Side-chain swaps in a minibinder against an Amborella trichopoda UDP-glycosyltransferases domain-containing protein

Target sequence: MEEKSAAELSGYKNHQLLFPPPFQGHINSMVQLAHILHNRGFLITIVHTDYNAPHLEPRSRFIVEPICCGLSNQEAQSMDIVELIFTLNKKCERPFRALLEDLQSRKGGFPVSCLITDAVLYFTQDVAEELGIMRMVLRTSSLTSNLVFEAFPVLREKGYLGGGERSKTGT

Starting binder: MKKRIRSRVYVEDDDDDFSEDDLTPEERELFEVQHEAALELLENGGLDHVTWEFQLKSGSTLVVTYELVDD

In silico complex, binder last:
């Protein structure tokens, strides 16, 4: 289903992989961005976890790659947002790394040029660096009142997010 | 329409001024694509601002913010 012919792939400028965290606002913004980028001639893969999976249109022009993080709804319901983010990062690393390694080495495939994600999926930084893939973080204003915004200061203090200078420099 | 887009570009560490020479050709090409995509996302997405953080090969983090402002 996700396989495309070499002729079809030759029409794309490059391949960008979008990995939104499993929160409604983030998923919606990333899907909007995916449409924009696809309309501009980019091959798009959307990665999502099996937890809180997005509802994507069946006729989506995106390659969709689910990964199994092994987090049940029951487990997630017992966690606060900080615990949930930490757990997602721990459980998603191995399956995401395996997926990305496969995409980069697939014969006749189209290697990923850019990973677009959110700061709360901080595990992706080491994966991208090891594979030589440019990583970009998207942040939007619609998050001013959601749970991810409330967790951000705690994650930065604990060193799970990039930009270590900011986490240590006050004022 | 009275709203306009304001953009700001800065490097997160060491207060160094951003220079285009700090970008590889690949990074520059990607930045140009993502710049246009962010503008469209901001205008069409019902958002007040959009921010990209780029981890450059130099090790620096480039931050680009796009914001809708009243004129």
């Amino acid at each position: 289903m996700e396989e495309k012919s070499a002729a079809e792939l030759s029409g794309y400028k490059n391949h960008q992989l979008l990995f939104p965290p499993p929160f409604q606002g983030h998923i919606n913004s990333m899907v909007q961005l995916a449409h924009i980028l696809h309309n501009r001639g980019f091959l798009i893969t959307i990665v999502h976890t099996d937890y809180n999976a997005p509802h994507l249109e069946p006729r989506s022009r995106f390659i969709v790659e689910p990964i199994c993080c092994g987090l049940s709804n029951q487990e997630a319901q017992s966690m606060d947002i900080v615990e949930l983010i930490f757990t997602l990062n721990k459980k998603c690393e191995r399956p995401f790394r395996a997926l990305l390694e496969d995409l980069q080495s697939r014969k006749g495939g189209f290697p990923v040029s850019c990973l677009i994600t959110d700061a709360v999926l901080y595990f992706t930084q080491d994966v991208a660096e090891e594979l030589g893939i440019m990583r970009m973080v998207l942040r939007t204003s619609s998050l001013t009142s959601n749970l991810v915004f409330e967790a951000f200061p705690v994650l930065r203090e604990k060193g799970y997010l990039g930009g270590g200078e900011r986490s240590k420099t006050g004022t | 329409m009275k709203k306009r887009i304001r953009s700001r570009v800065y490097v997160e560490d060491d207060d160094d001024d951003f220079s285009e020479d700090d970008l590889t050709p690949e990074e520059r090409e990607l930045f140009e694509v993502q710049h246009e995509a962010a503008l469209e996302l901001l205008e069409n997405g019902g958002l007040d601002h959009v921010t990209w953080e780029f981890q450059l090969k130099s090790g620096s983090t480039l931050v680009v913010t796009y914001e809708l402002v009243d004129d």

Every structure and binding change here comes from computer prediction, not from experiment.

1. The starting binder is the parent sequence. On its helix, Gln34 hydrogen-bonds to target Gln16 and lies against target Met136, while Glu40 touches target Ile36 and forms a salt bridge with target Arg40. What happens with threonine in place of Gln34 and glycine in place of Glu40? Result: The variant is predicted to bind more weakly. Thr34 only grazes Met136, and both polar links disappear, probably because neither replacement can reach that far.

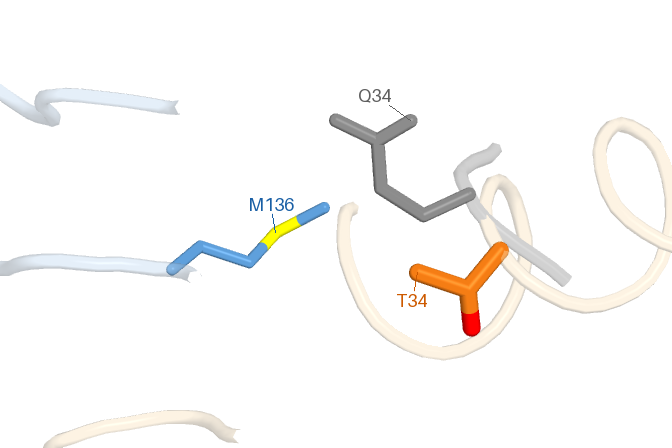
Threonine in place of Gln34 near target Met136, with the old binder overlaid on the new pose, the old side chain gray, the new orange and target residues blue. Only one of the repeated predictions is pictured each time, with dashes for its possible hydrogen bonds; the discussion ignores those that don't recur across predictions.

2. Binder Tyr10 rests on target Arg166, Glu40 pairs with target Arg40, and Asp48 brushes target Ser141. How does the binder fare with isoleucine in place of Tyr10, aspartate in place of Glu40 and glutamate in place of Asp48? Result: The modelled interface deteriorates. Ile10 finds no lasting partner, and Asp40 keeps target Ile36 but loses the salt bridge. Charge alone seems insufficient without glutamate's length, though the Tyr10 loss may also count.

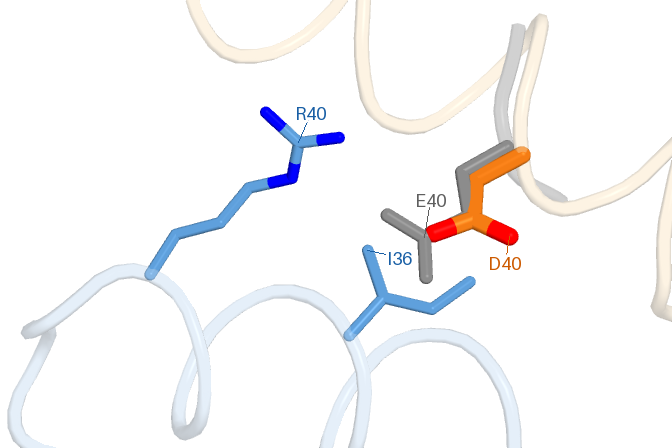
Aspartate in place of Glu40, beside target Ile36 and Arg40.

3. Binder Glu12 skims target Gly163 and Glu165. Glu53, on the binder's second strand, has a backbone hydrogen bond to target Val137 and a salt bridge to target Arg139. What follows from glutamine in place of Glu12 and tryptophan in place of Glu53? Result: This variant is inferior by the score. Trp53 keeps the backbone bond and lies against target Val137, Arg139 and Tyr160, while Gln12 remains peripheral. The added packing apparently cannot replace the charge pair.

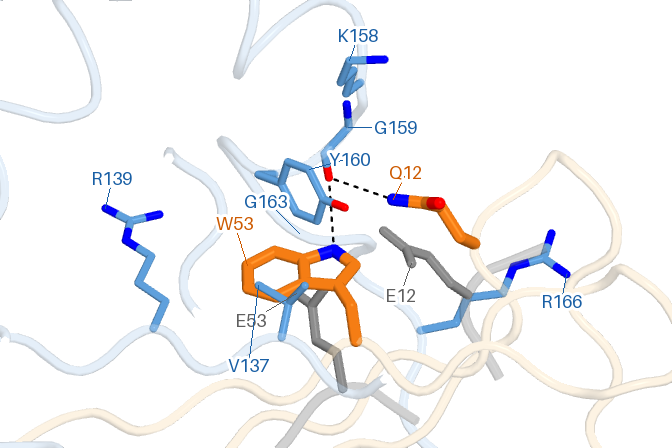
Tryptophan in place of Glu53 and glutamine in place of Glu12, with target Val137, Arg139 and Tyr160.

4. Binder Tyr10 contacts target Arg166, Glu27 target Met134, and Gln34 target Gln16 and Met136. What about leucine in place of Tyr10, histidine in place of Glu27 and methionine in place of Gln34? Result: A weaker binder is expected. The pose shifts, Leu10 loses Arg166, and His27 stays on Met134. Met34 trades the hydrogen bond for packing against target Leu33. Both variants lacking Tyr10 fall behind, suggesting that its ring helps this parent.

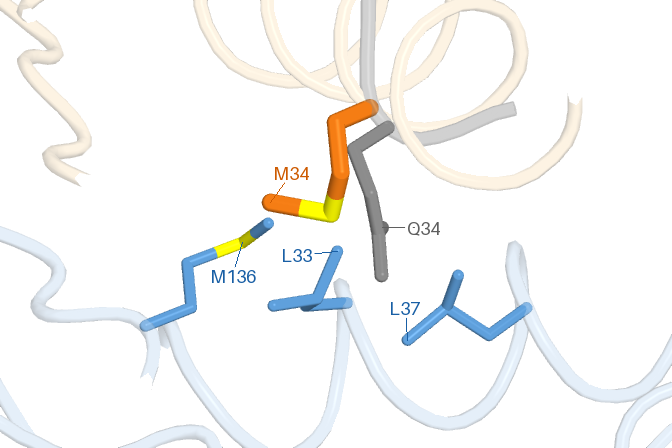
Methionine in place of Gln34 near target Leu33, Leu37 and Met136, with the old binder overlaid.

5. Binder Val11 has no lasting contact, Gln34 bonds to target Gln16, and Trp52 nestles among target Leu33, Ile116, Met136, Val137 and Leu138. What comes of leucine in place of Val11, methionine in place of Gln34 and phenylalanine in place of Trp52? Result: Predicted binding is essentially unchanged, and the parent sequence stays. Phe52 reaches only Met136 and Leu138, while Met34 covers Leu33 and Met136, perhaps compensating for the smaller ring. Leu11 makes no contact.

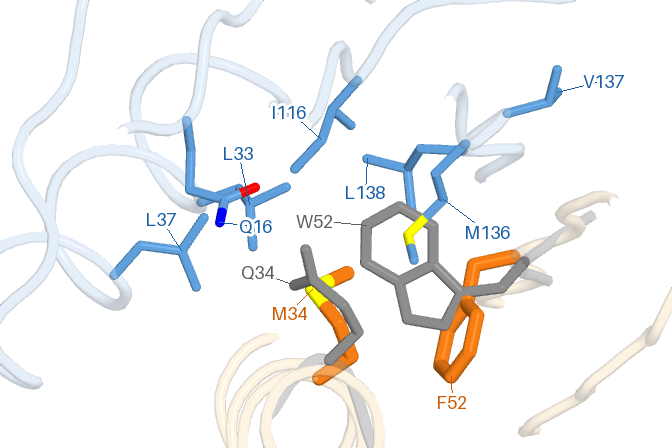
Phenylalanine in place of Trp52 and methionine in place of Gln34, among target Leu33, Ile116, Met136 and Leu138.

6. Binder Leu41 leans on target Gln32 and Ile36, and Asp48 brushes target Ser141. What is the effect of phenylalanine in place of Leu41 and tyrosine in place of Asp48? Result: The variant ties with the parent sequence by the score and is not kept. Phe41 meets target Ser29, Gln32 and Leu138, but binder Gln34 loses its contacts, so gains and losses may cancel. Tyr48 remains marginal.

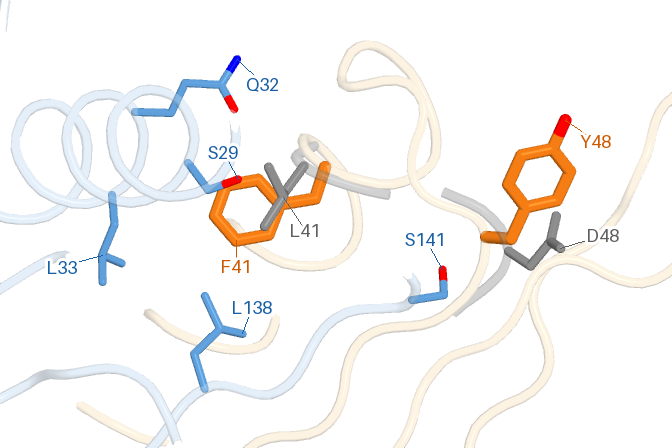
Phenylalanine in place of Leu41 and tyrosine in place of Asp48 near target Ser29, Gln32, Leu138 and Ser141, with the old binder overlaid.

7. Binder Leu30 sits against target Cys114, Met134 and Met136, the loop residue Leu47 touches target Thr140, and Gln55 grazes target Gln125 and Arg135. What happens with methionine in place of Leu30, tyrosine in place of Leu47 and aspartate in place of Gln55? Result: The variant is predicted to bind more tightly and becomes the parent sequence. Tyr47 spreads across target Ser29, Gln32, Thr140 and Ser141, hydrogen-bonding to Gln32. Asp55 gains a backbone bond and a salt bridge with Arg135, while Met30 loses Met136. A broad ring with a polar tip plausibly suits the polar patch, but no swap is isolated.

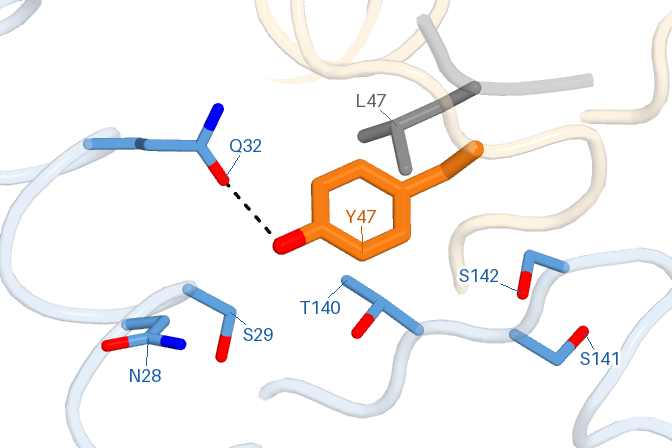
Tyrosine in place of Leu47, beside target Ser29, Gln32, Thr140 and Ser141.

8. Binder Phe54 lies on target Met136, and Asp55 pairs with target Arg135. What about isoleucine in place of Phe54 and glutamine in place of Asp55? Result: The modelled interface holds level, so the parent sequence stays. Ile54 still covers Met136, and Gln55 keeps the backbone bond without the salt bridge. That bridge therefore seems unlikely to explain the preceding gain by itself.

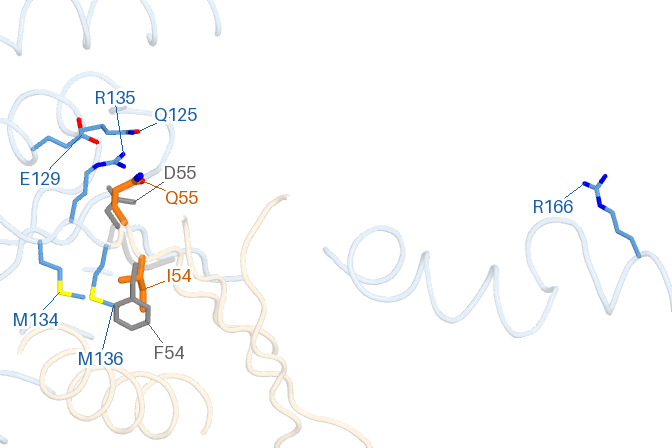
Glutamine in place of Asp55 and isoleucine in place of Phe54, near target Arg135 and Met136.

9. Binder Gln34 bonds to target Gln16, Leu41 contacts target Gln32, Ile36 and Leu138, and Val50 skims target Leu138 to Thr140. How does the binder fare with glutamate in place of Gln34, alanine in place of Leu41 and phenylalanine in place of Val50? Result: It is expected to be a much weaker binder. Glu34 retains the old contacts and Phe50 meets Leu138, but Ala41 hardly reaches the target. The pose shifts, and binder Tyr47 loses its bond to Gln32. Lost bulk at 41 is one plausible cause, and a charge beside nonpolar target Met136 another.

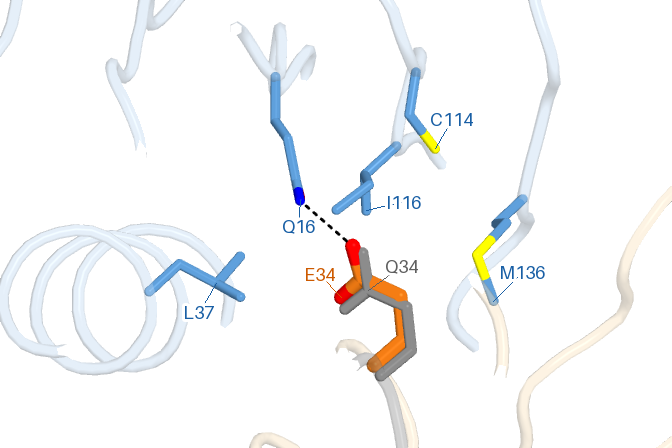
Glutamate in place of Gln34, near target Gln16 and Met136.

10. Binder His49 shares a backbone hydrogen bond with target Ser141, and Leu56 has no lasting contact. What follows from glycine in place of His49 and valine in place of Leu56? Result: No real change in binding is predicted, and neither swap is kept. Gly49 preserves the bond, which needs no side chain, and Val56 stays clear of the target.

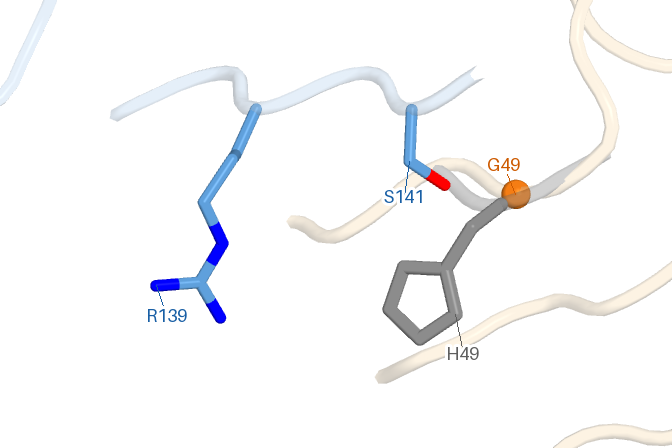
Glycine in place of His49, beside target Arg139 and Ser141.

11. Binder Asp13 has no steady partner, Glu40 pairs with target Arg40, and Tyr47 spans the patch around target Gln32. What comes of glutamate in place of Asp13, leucine in place of Glu40 and alanine in place of Tyr47? Result: The modelled interface deteriorates. Glu13 adds no contact, Leu40 keeps only target Ile36, and Ala47 only target Thr140. The missing salt bridge, the missing ring or both could be responsible.

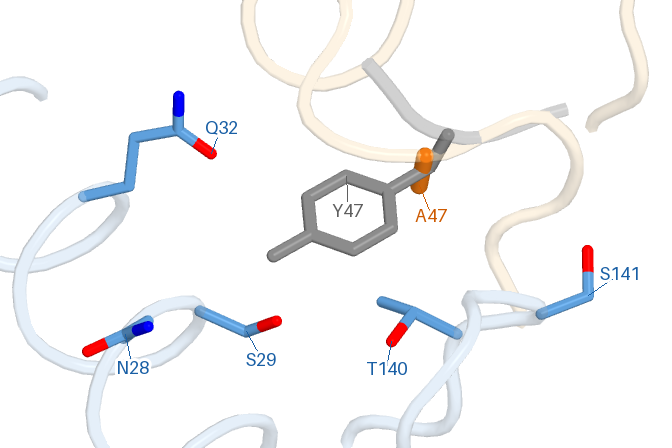
Alanine in place of Tyr47, near target Ser29, Gln32 and Thr140.

12. Binder Glu12 brushes target Arg156, and Glu29, on the helix, has no lasting contact. What is the effect of arginine in place of Glu12 and phenylalanine in place of Glu29? Result: Superior by the score, this variant becomes the parent sequence. Phe29 settles against target Phe42, and binder Met30 moves off target Cys114 and onto Met136. Arg12 lies near the like-charged target Arg139, which should be unfavorable. The aromatic contact is thus the likelier benefit, although the swaps are not separated.

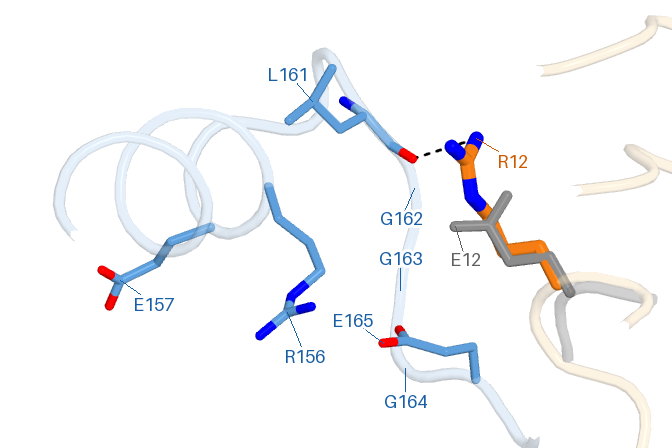
Arginine in place of Glu12, with target Arg156 and the loop from Leu161 to Glu165.

13. Binder Asp13 now touches target Gly163 and bonds to the backbone of target Gly164. Binder Gly45 grazes target Gln32, and His49 holds target Ser141. What about glycine in place of Asp13, histidine in place of Gly45 and glutamate in place of His49? Result: The variant is expected to bind about as well, and the parent sequence stays. Gly13 releases the target loop, His45 rests on Gln32, and Glu49 keeps the backbone bond, again suggesting that its side chain matters little.

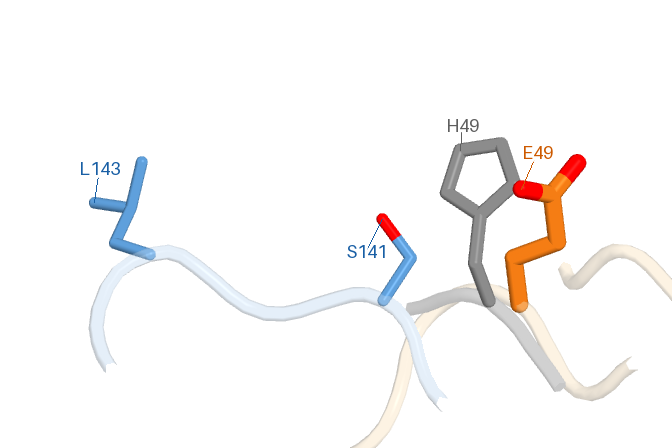
Glutamate in place of His49, near target Ser141 and Leu143.

14. Binder Asp22 has no lasting contact, and Gly45 only skims target Gln32. What happens with serine in place of Asp22 and histidine in place of Gly45? Result: The modelled interface neither improves nor deteriorates, and the swaps are dropped. Ser22 stays away from the target. His45 again meets Gln32, a contact that apparently adds little.

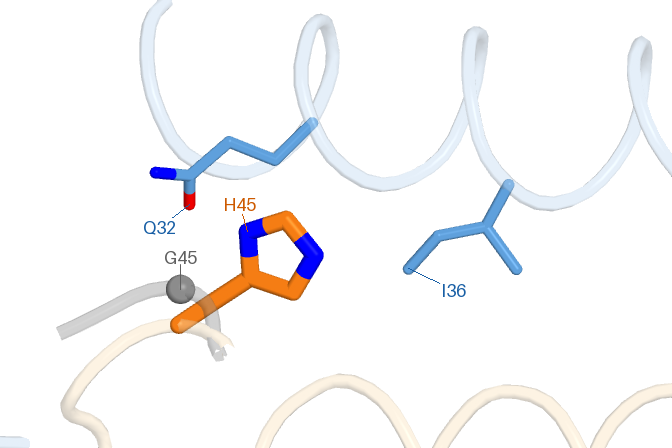
Histidine in place of Gly45, beside target Gln32 and Ile36.

15. Binder Glu36 brushes target Arg40, while Tyr47 covers target Ser29, Gln32 and Thr140 and bonds to Gln32. How does the binder fare with arginine in place of Glu36 and leucine in place of Tyr47? Result: Weaker binding is predicted. Leu47 retains only Thr140, and Arg36 still hardly touches Arg40. Losing tyrosine's reach and hydroxyl is the likelier cause, as with alanine, though charge repulsion may contribute.

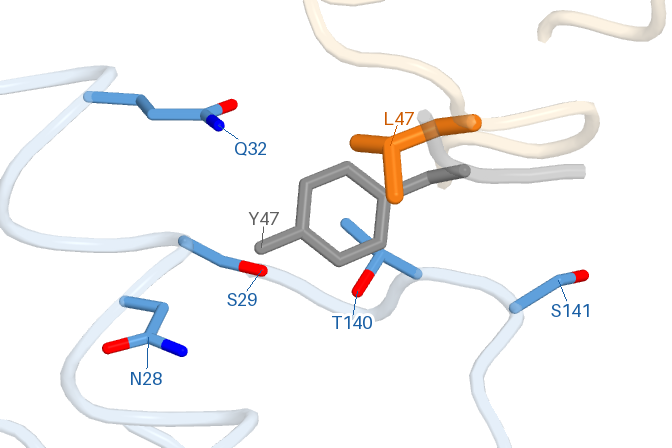
Leucine in place of Tyr47, near target Ser29, Gln32 and Thr140.

The best design is variant 12, carrying Arg12, Phe29, Met30, Tyr47 and Asp55. It has a confidently modelled interface and is predicted to bind much more tightly than the starting binder.

Final sequence: MKKRIRSRVYVRDDDDDFSEDDLTPEERFMFEVQHEAALELLENGGYDHVTWEFDLKSGSTLVVTYELVDD

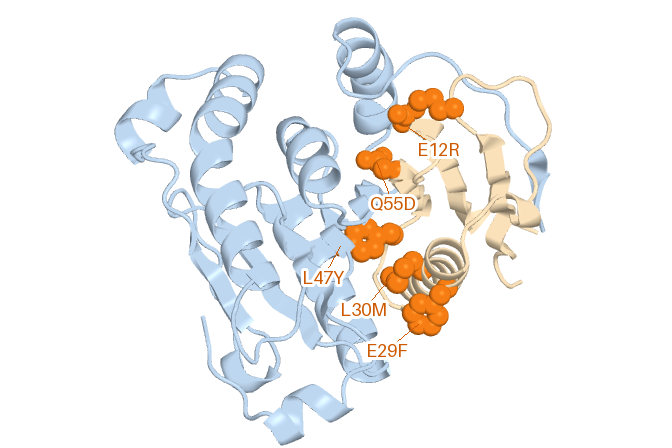
The final complex, with the target pale blue, the binder pale orange and side chains that differ from the start as orange spheres.

The predictions favor a binder strand that pairs backbone to backbone with target Arg135 through Ser141, using positions 49, 51, 53 and 55. Side chains at 49 and 55 appear adaptable, whereas Glu53 seems to need its charge opposite target Arg139. Hydrophobic residues at 52 and 54 cover the surface around target Met136 and Leu138, with somewhat smaller ones tolerated in the combinations tried.

From the binder's helix and following loop, the predictions favor an aromatic at 29 against target Phe42, a nonpolar residue at 30 by target Met134 and Met136, glutamate at 40 reaching target Arg40, a bulky hydrophobe at 41, and tyrosine at 47 bonding to target Gln32. Glutamine is the safest choice at 34. Because the swaps come in groups, these preferences are inferences. They argue against shortening or neutralizing Glu40, removing the charge at 53, shrinking 41 or 47, and trading away Tyr10 while it contacts the target.